# Side-chain swaps in an antibody Fv modelled against a Variovorax DUF3297 domain-containing protein

Target, the DUF3297 domain-containing protein from Variovorax (residues written without a prefix): MTEANPIPPLPDHLSIDPRSPHYLAGVFEHDIGIRFNDKERGDVEEYCISEGWIKVPAGKTLDRKGKPLLIKLKGKVEAFYR

Starting Fv (heavy chain H: and light chain L:, each numbered sequentially): VH: QVQLVQSGAEVKKPGSSVKVSCKASGYTFSVDEMHWVRQAPGQGLEWIGYISPDYGDTEYNQKFKDKATITADESTNTAYMELSSLRSEDTAVYYCARYKYFFKYWGQGTLVTVSS VL: DIQMTQSPSTLSASVGDRVTITCSASSSVGYLHWYQQKPGKAPKLLIYTTSSLLSGVPARFSGSGSGTEFTLTISSLQPDDFATYYCHQRLGYYSTFGQGTKVEVK

Predicted starting complex, target first:
């Protein structure tokens, strides 16, 4: 039985990083879709719809702290629950 | 809702190969990574690798890159993992798991037993 | 690759005990996840992104940490909590699990 409590609305700006002011607990346990320039992507770590960008890993490149290097791609952003 | 249903248990002889399937439903199969994780009897979880189905991009734990081949069929929403040159130490439960930030959804596991 | 070392490997406890499991990373990670596994079952996500509790997971579970040191705490152990617990992180394309911590009845 899948009786849902209200799913929180997806915010304009969302980050998976729990230290970000844009982290929102509760949205990530639902199945989120993110479309960038009309194509869905599975690798988005942060987005902002109103400013029109996503942050994604830059291939397999790591920064000096051993974390994935993120790049910002500017374009049309849509976020939705499946 | 997301569901991952794996193929049934296999008993194989050393030197043979096995192909485990993982049929997905309830999400957009092509854009999310499907990962494989093994667990030998009494042991912990070991990550094997993944596929991104839309372009077929794969990555493997170095330990398994000559053992496992991960593929996907978008037309049937099914991921596969083939294990080659089976040895007794390949005996384990093999799980598929859909990655999206973490592993919330797992298959039920497939026991592969390699014995003479 | 980042190694994840859990401590202890096995923990004997009684119902009502406070249980703390640690996960140490060989280099700094941003966050990690905790899973519970019972014999014959797939792992079950409990805590994601270090400290966020999955819906339906009892409030006695909590997670904390940063950098290289992370903890999972069960404030008052219940019979349903006897299980093996794994931490998990991903850096780039590689995922790593800790070796597991078995919580068993004393």

None of these binders has been made or assayed, and all structures and effects on binding are computed predictions.

## Step 1: L:L54A and L:Y93S

In the starting design, the first parent, L:L54 in CDR-L2 rests against target E29, and L:Y93 in CDR-L3 lies against target K60. Shrinking them to alanine and serine is predicted to be tolerated, with no real gain, so the parent stays. L:A54 only grazes E29, and L:S93 only grazes G59 and K60. New contacts with E29, packing by H:F102 and a salt bridge from H:K104, may offset what is lost.

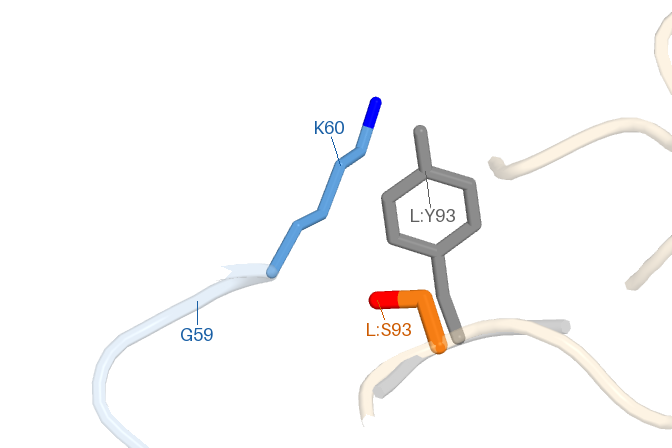
L:Y93S beside target G59 and K60, with the old side chain in gray, the new one in orange and target residues in blue. These views use one predicted model apiece and draw its polar contacts as dashes; some don't hold up in repeat predictions, and the text doesn't count them.

## Step 2: L:Y48I and L:Y93V

The framework residue L:Y48 hydrogen-bonds to the backbone of target G26 and packs against E29, while L:Y93 meets K60. Replacing both tyrosines with branched aliphatic residues is expected to help, and this design becomes the parent. L:V93 still packs against K60, whereas L:I48 only brushes Y23, A25 and F28. The contacts do not explain the gain, and neither swap can be credited alone.

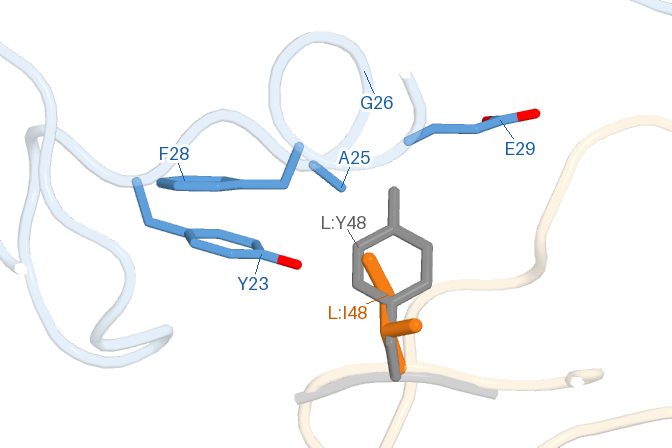
L:Y48I with target Y23, A25, G26, F28 and E29.

## Step 3: L:G30N

L:G30 in CDR-L1 has no side chain and makes only glancing contact with target R19. Asparagine here leaves predicted binding about the same and is not kept. L:N30 packs against and hydrogen-bonds to both R19 and K67, as suits an amide near basic side chains. However, L:V93 loses its packing on K60, which may cancel the benefit.

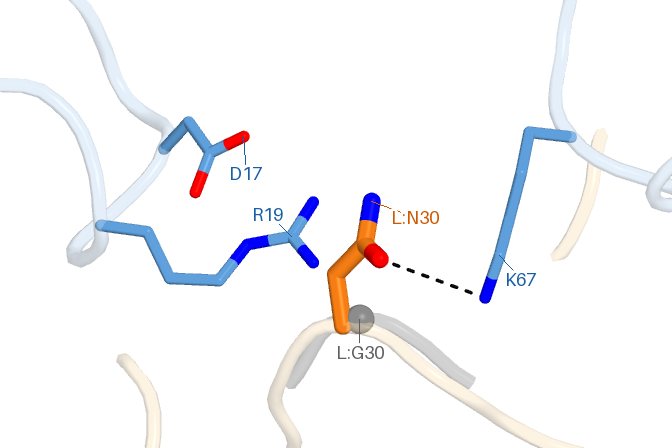
L:G30N with target D17, R19 and K67.

## Step 4: H:V31E and L:Y31L

H:V31 in CDR-H1 sits against target E40 and R41, and L:Y31 in CDR-L1 against P18. Glutamate and leucine in their places bring a large predicted loss, and the pair is discarded. H:E31 packs only on E40, L:L31 touches I16 and P18, and H:K100 no longer packs on I32. A carboxylate beside the acidic E40 is a plausible cause, though the loss of the light-chain ring could also contribute.

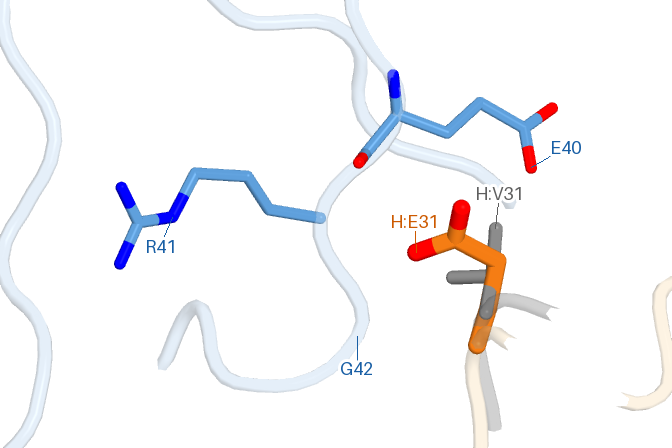
H:V31E with target E40, R41 and G42.

## Step 5: H:V31H

The valine that meets target E40 and R41 now becomes histidine, with no other change. The swap is expected to hurt, and the parent keeps its valine. H:H31 packs against E40 and adds a hydrogen bond to it, but gives up the packing on R41, as glutamate did. The site probably suits a compact nonpolar side chain better than a larger polar one, even one that finds a bonding partner.

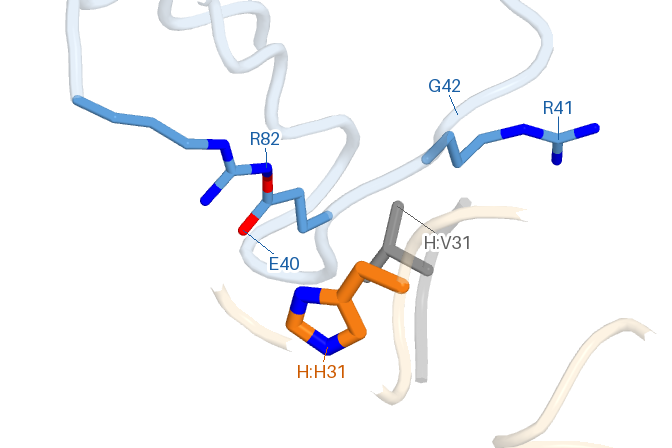
H:V31H with target E40, R41, G42 and R82.

## Step 6: H:K100Y and H:Y101F

In CDR-H3, H:K100 packs on target I32 and hydrogen-bonds to its backbone, with its positive charge close to R82. H:Y101 packs on I16 and F28 and bonds to the V44 backbone. The double swap is predicted to be tolerated but offers no advantage, so it is dropped.

H:Y100 preserves both interactions with I32 and removes the like-charge pairing. H:F101 packs on I16 and E45, without the F28 contact or the V44 bond, while L:Y31 gains packing on D17 and L:I48 on F28. These gains and losses may balance.

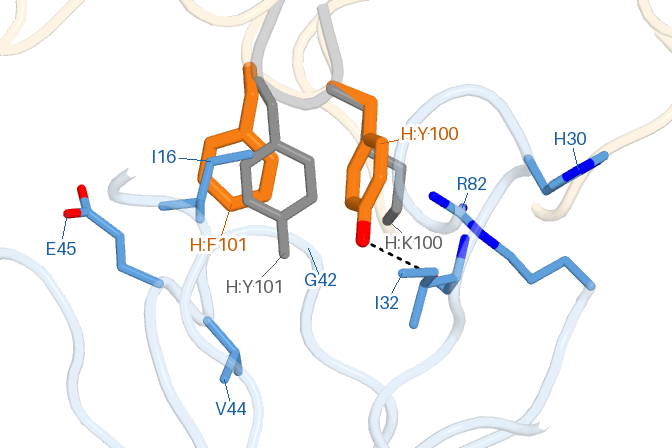
H:Y101F and H:K100Y with target I16, H30, I32, G42, V44, E45 and R82.

## Step 7: L:S55G

L:S55 in CDR-L2 hydrogen-bonds to target E29 through both its backbone and its side chain. Glycine is predicted to make little difference, and the parent is unchanged. The backbone bond survives in L:G55, which suggests that the serine hydroxyl adds little.

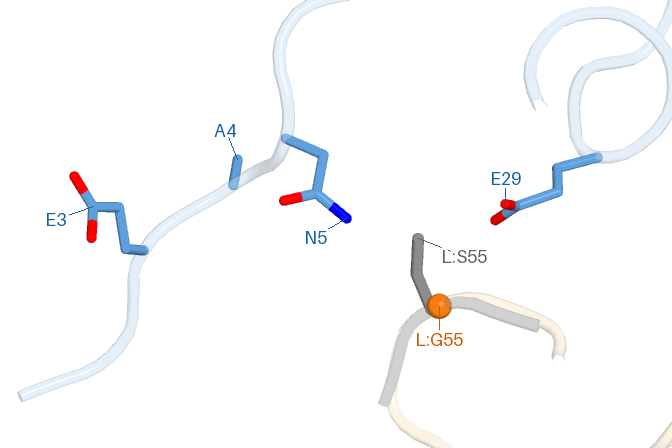
L:S55G with target E3, A4, N5 and E29.

## Step 8: L:L53K

L:L53 in CDR-L2 lies at the margin of the interface, just reaching target T2 and E29. Lysine is expected neither to help nor to hurt, and is not adopted. L:K53 only skims E29 and forms no salt bridge, so the opposite charges apparently go unused.

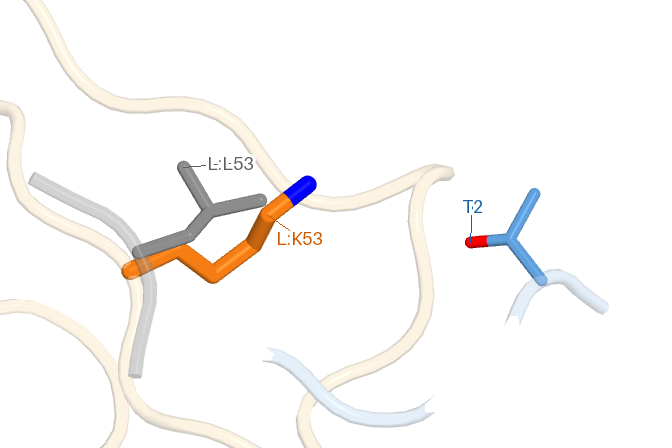
L:L53K with target T2.

## Step 9: H:Y101I and L:V93I

H:Y101 contacts target I16, F28 and the V44 backbone, and L:V93 contacts K60. Isoleucine at both positions is predicted to be highly damaging, and the parent stands. H:I101 still packs on I16 and F28 but loses the V44 bond, and H:K100 loses its packing on I32. L:I93 stays against K60, and L:L91 gains packing on G66.

The design with H:F101 also lacked the V44 bond and held its ground, so the missing aromatic ring is a likelier cause. That remains an inference, because both designs carry a second swap.

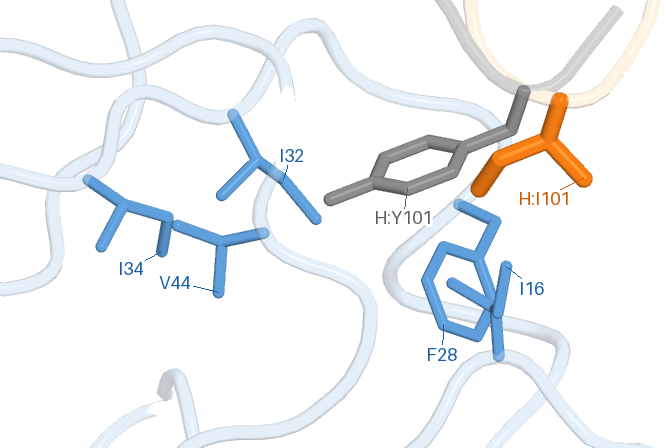
H:Y101I with target I16, F28, I32, I34 and V44.

## Step 10: L:L53S

The leucine that brushes target T2 and E29 is changed to a small polar serine. The predicted effect is neutral, and leucine stays. L:S53 has no lasting contact with the target, implying that the leucine contributes little.

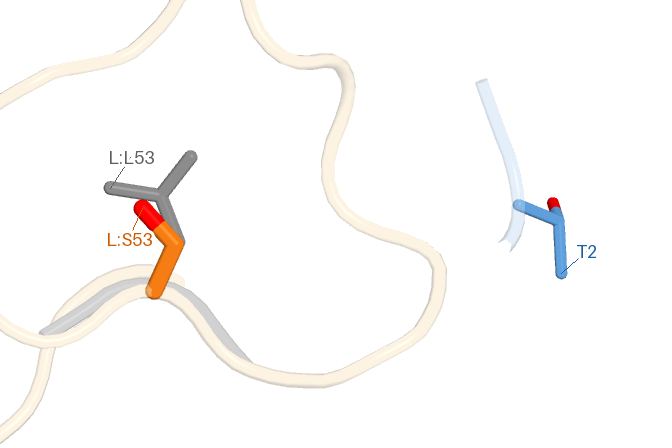
L:L53S with target T2.

## Step 11: H:V31E and L:G30L

Glutamate again replaces H:V31, which packs on target E40 and R41, this time with leucine in place of L:G30, which grazes R19. The combination is expected to hurt substantially and is set aside. H:E31 again packs only on E40, and L:L30 settles against D17.

Two large predicted losses now share H:V31E, which points toward the acid beside E40, although that swap is never assessed alone. A hydrophobic leucine against the charged D17 may add to the cost.

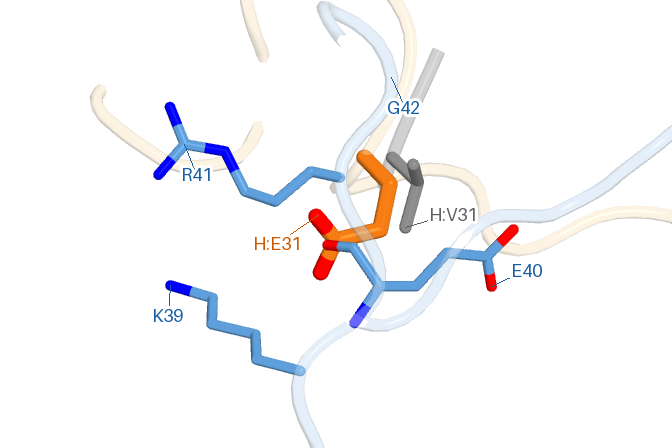
H:V31E with target K39, E40, R41 and G42.

## Step 12: L:I48Y and L:L54Q

L:I48, in light contact with target Y23, A25 and F28, reverts to tyrosine, while L:L54, packed on E29, becomes glutamine. The result is a predicted loss, so neither swap is carried forward. L:Y48 recovers its bond to the G26 backbone and its packing on E29, whereas L:Q54 hardly reaches E29. Together with step 2, this is consistent with a preference for isoleucine at L:48 despite its sparser contacts, but the glutamine could also be responsible.

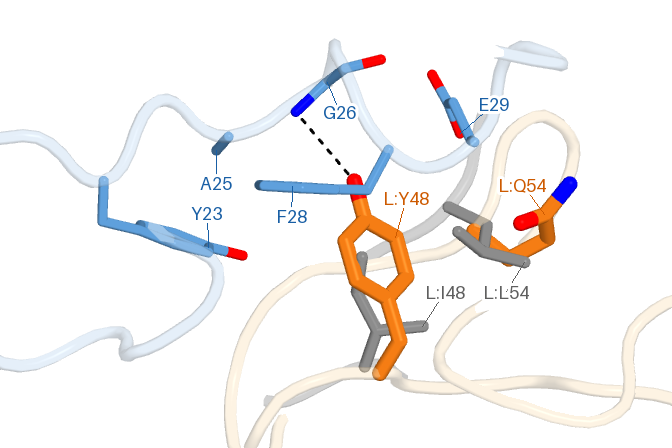
L:I48Y and L:L54Q with target Y23, A25, G26, F28 and E29.

## Step 13: L:L53G

This swap removes the side chain of L:L53, which lightly touches target T2 and E29. It is predicted to be tolerated without improving on the parent, which is retained. L:G53 keeps only a faint contact with E29. Lysine, serine and glycine all behave like leucine here, probably because the position is too peripheral to matter.

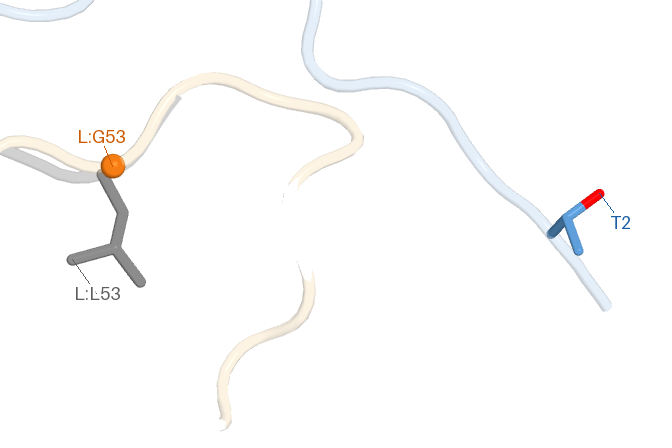
L:L53G with target T2.

## Step 14: L:G30N and L:G92A

L:G30 grazes target R19, and L:G92 in CDR-L3 grazes L62 and P68. Giving both glycines a side chain is predicted to be advantageous, and the design becomes the new parent. L:N30 hydrogen-bonds to R19 and K67 and packs on R19, while L:A92 packs on K60.

L:G30N alone was neutral on the same parent, so the alanine appears to make the difference, either by itself or in concert with the asparagine. Its methyl group adds packing and may also stiffen the loop.

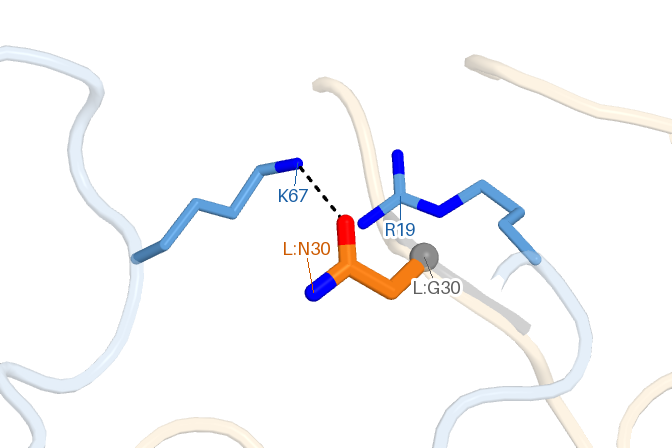
L:G30N with target R19 and K67.

## Step 15: H:R98L and L:Y94A

H:R98 in CDR-H3 forms a salt bridge with target D31 but also lies near the like-charged R82. L:Y94 in CDR-L3 scarcely touches K60. Swapping them for leucine and alanine produces no clear predicted gain or loss, and the parent stays.

Neither new residue holds a contact with the target, and H:T28 loses its hydrogen bond to R82. In return, H:Y105 packs on and hydrogen-bonds to D31, and L:Y31 packs on I16. This substitute partner for D31, along with relief of the repulsion, may make up for the salt bridge.

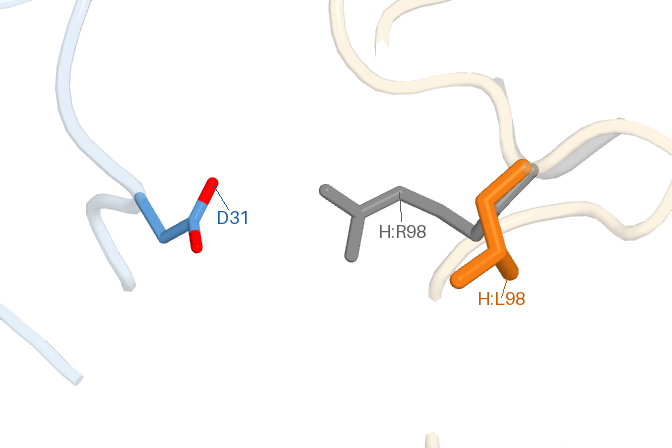
H:R98L with target D31.

## Step 16: L:L91F

L:L91 in CDR-L3 packs against target L62 and P68. Phenylalanine gives a predicted gain and is carried forward. L:F91 keeps those contacts and adds K67, probably because the broad ring covers more of the nonpolar surface of this target loop.

Nearby, L:A92 shifts from K60 to P68, L:V93 adds packing on G59, and L:Y31 adds packing on I16. The salt bridge between H:D32 and R82 is lost, apparently at a cost the gains outweigh.

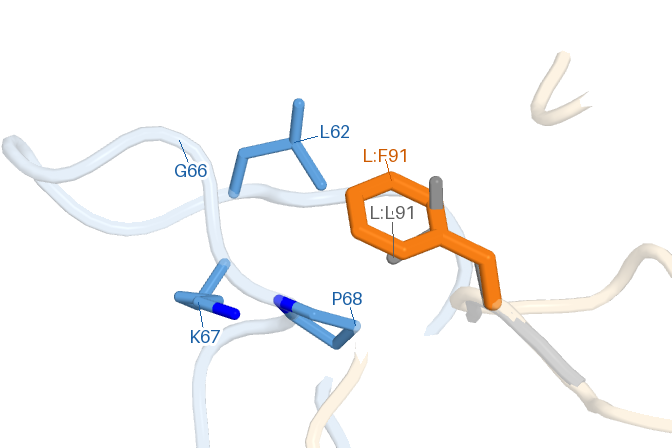
L:L91F with target L62, G66, K67 and P68.

## The resulting design

The design from step 16 is the best overall. It carries L:G30N, L:Y48I, L:L91F, L:G92A and L:Y93V with the heavy chain unchanged. It is predicted to bind far better than the starting Fv, and its interface is modelled with confidence.

Final Fv: VH: QVQLVQSGAEVKKPGSSVKVSCKASGYTFSVDEMHWVRQAPGQGLEWIGYISPDYGDTEYNQKFKDKATITADESTNTAYMELSSLRSEDTAVYYCARYKYFFKYWGQGTLVTVSS VL: DIQMTQSPSTLSASVGDRVTITCSASSSVNYLHWYQQKPGKAPKLLIITTSSLLSGVPARFSGSGSGTEFTLTISSLQPDDFATYYCHQRFAVYSTFGQGTKVEVK

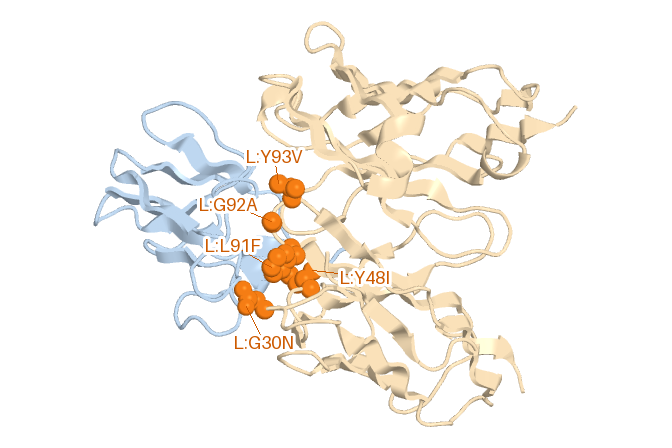
The whole final complex, with the target in pale blue, the binder in pale orange and side chains that differ from the start as orange spheres.

## What the predictions favor for this target

The target loop from G59 to P68 favors nonpolar packing from CDR-L3. The clearest case is an aromatic ring at L:91 against L62, K67 and P68, accompanied by the smaller L:A92 and L:V93. Asparagine at L:30 pairs with R19 and K67, though its predicted benefit appears only alongside L:A92.

The hydrophobic patch at I16 and F28 appears to favor an aromatic residue at H:101, supported by H:F102 on F28 and L:Y31 on I16 and P18. Near E40, the predictions favor compact valine at H:31, and isoleucine is tentatively preferred at L:48.

Polar contacts complete the modelled interface: H:E59 with K60, H:R98 with D31, H:K100 with the I32 backbone, L:T49 and L:S52 with Y23, and H:K104 and L:S55 with E29. Not all seem essential, since designs lacking H:R98 or the L:S55 hydroxyl fare about as well as their parents. L:53 accepts every residue tried.

The predictions argue against histidine at H:31 and, with less certainty about the cause, against glutamate there or isoleucine at H:101. They also caution against choosing a swap only for an added hydrogen bond, which does not by itself bring a predicted gain at H:31 or L:30.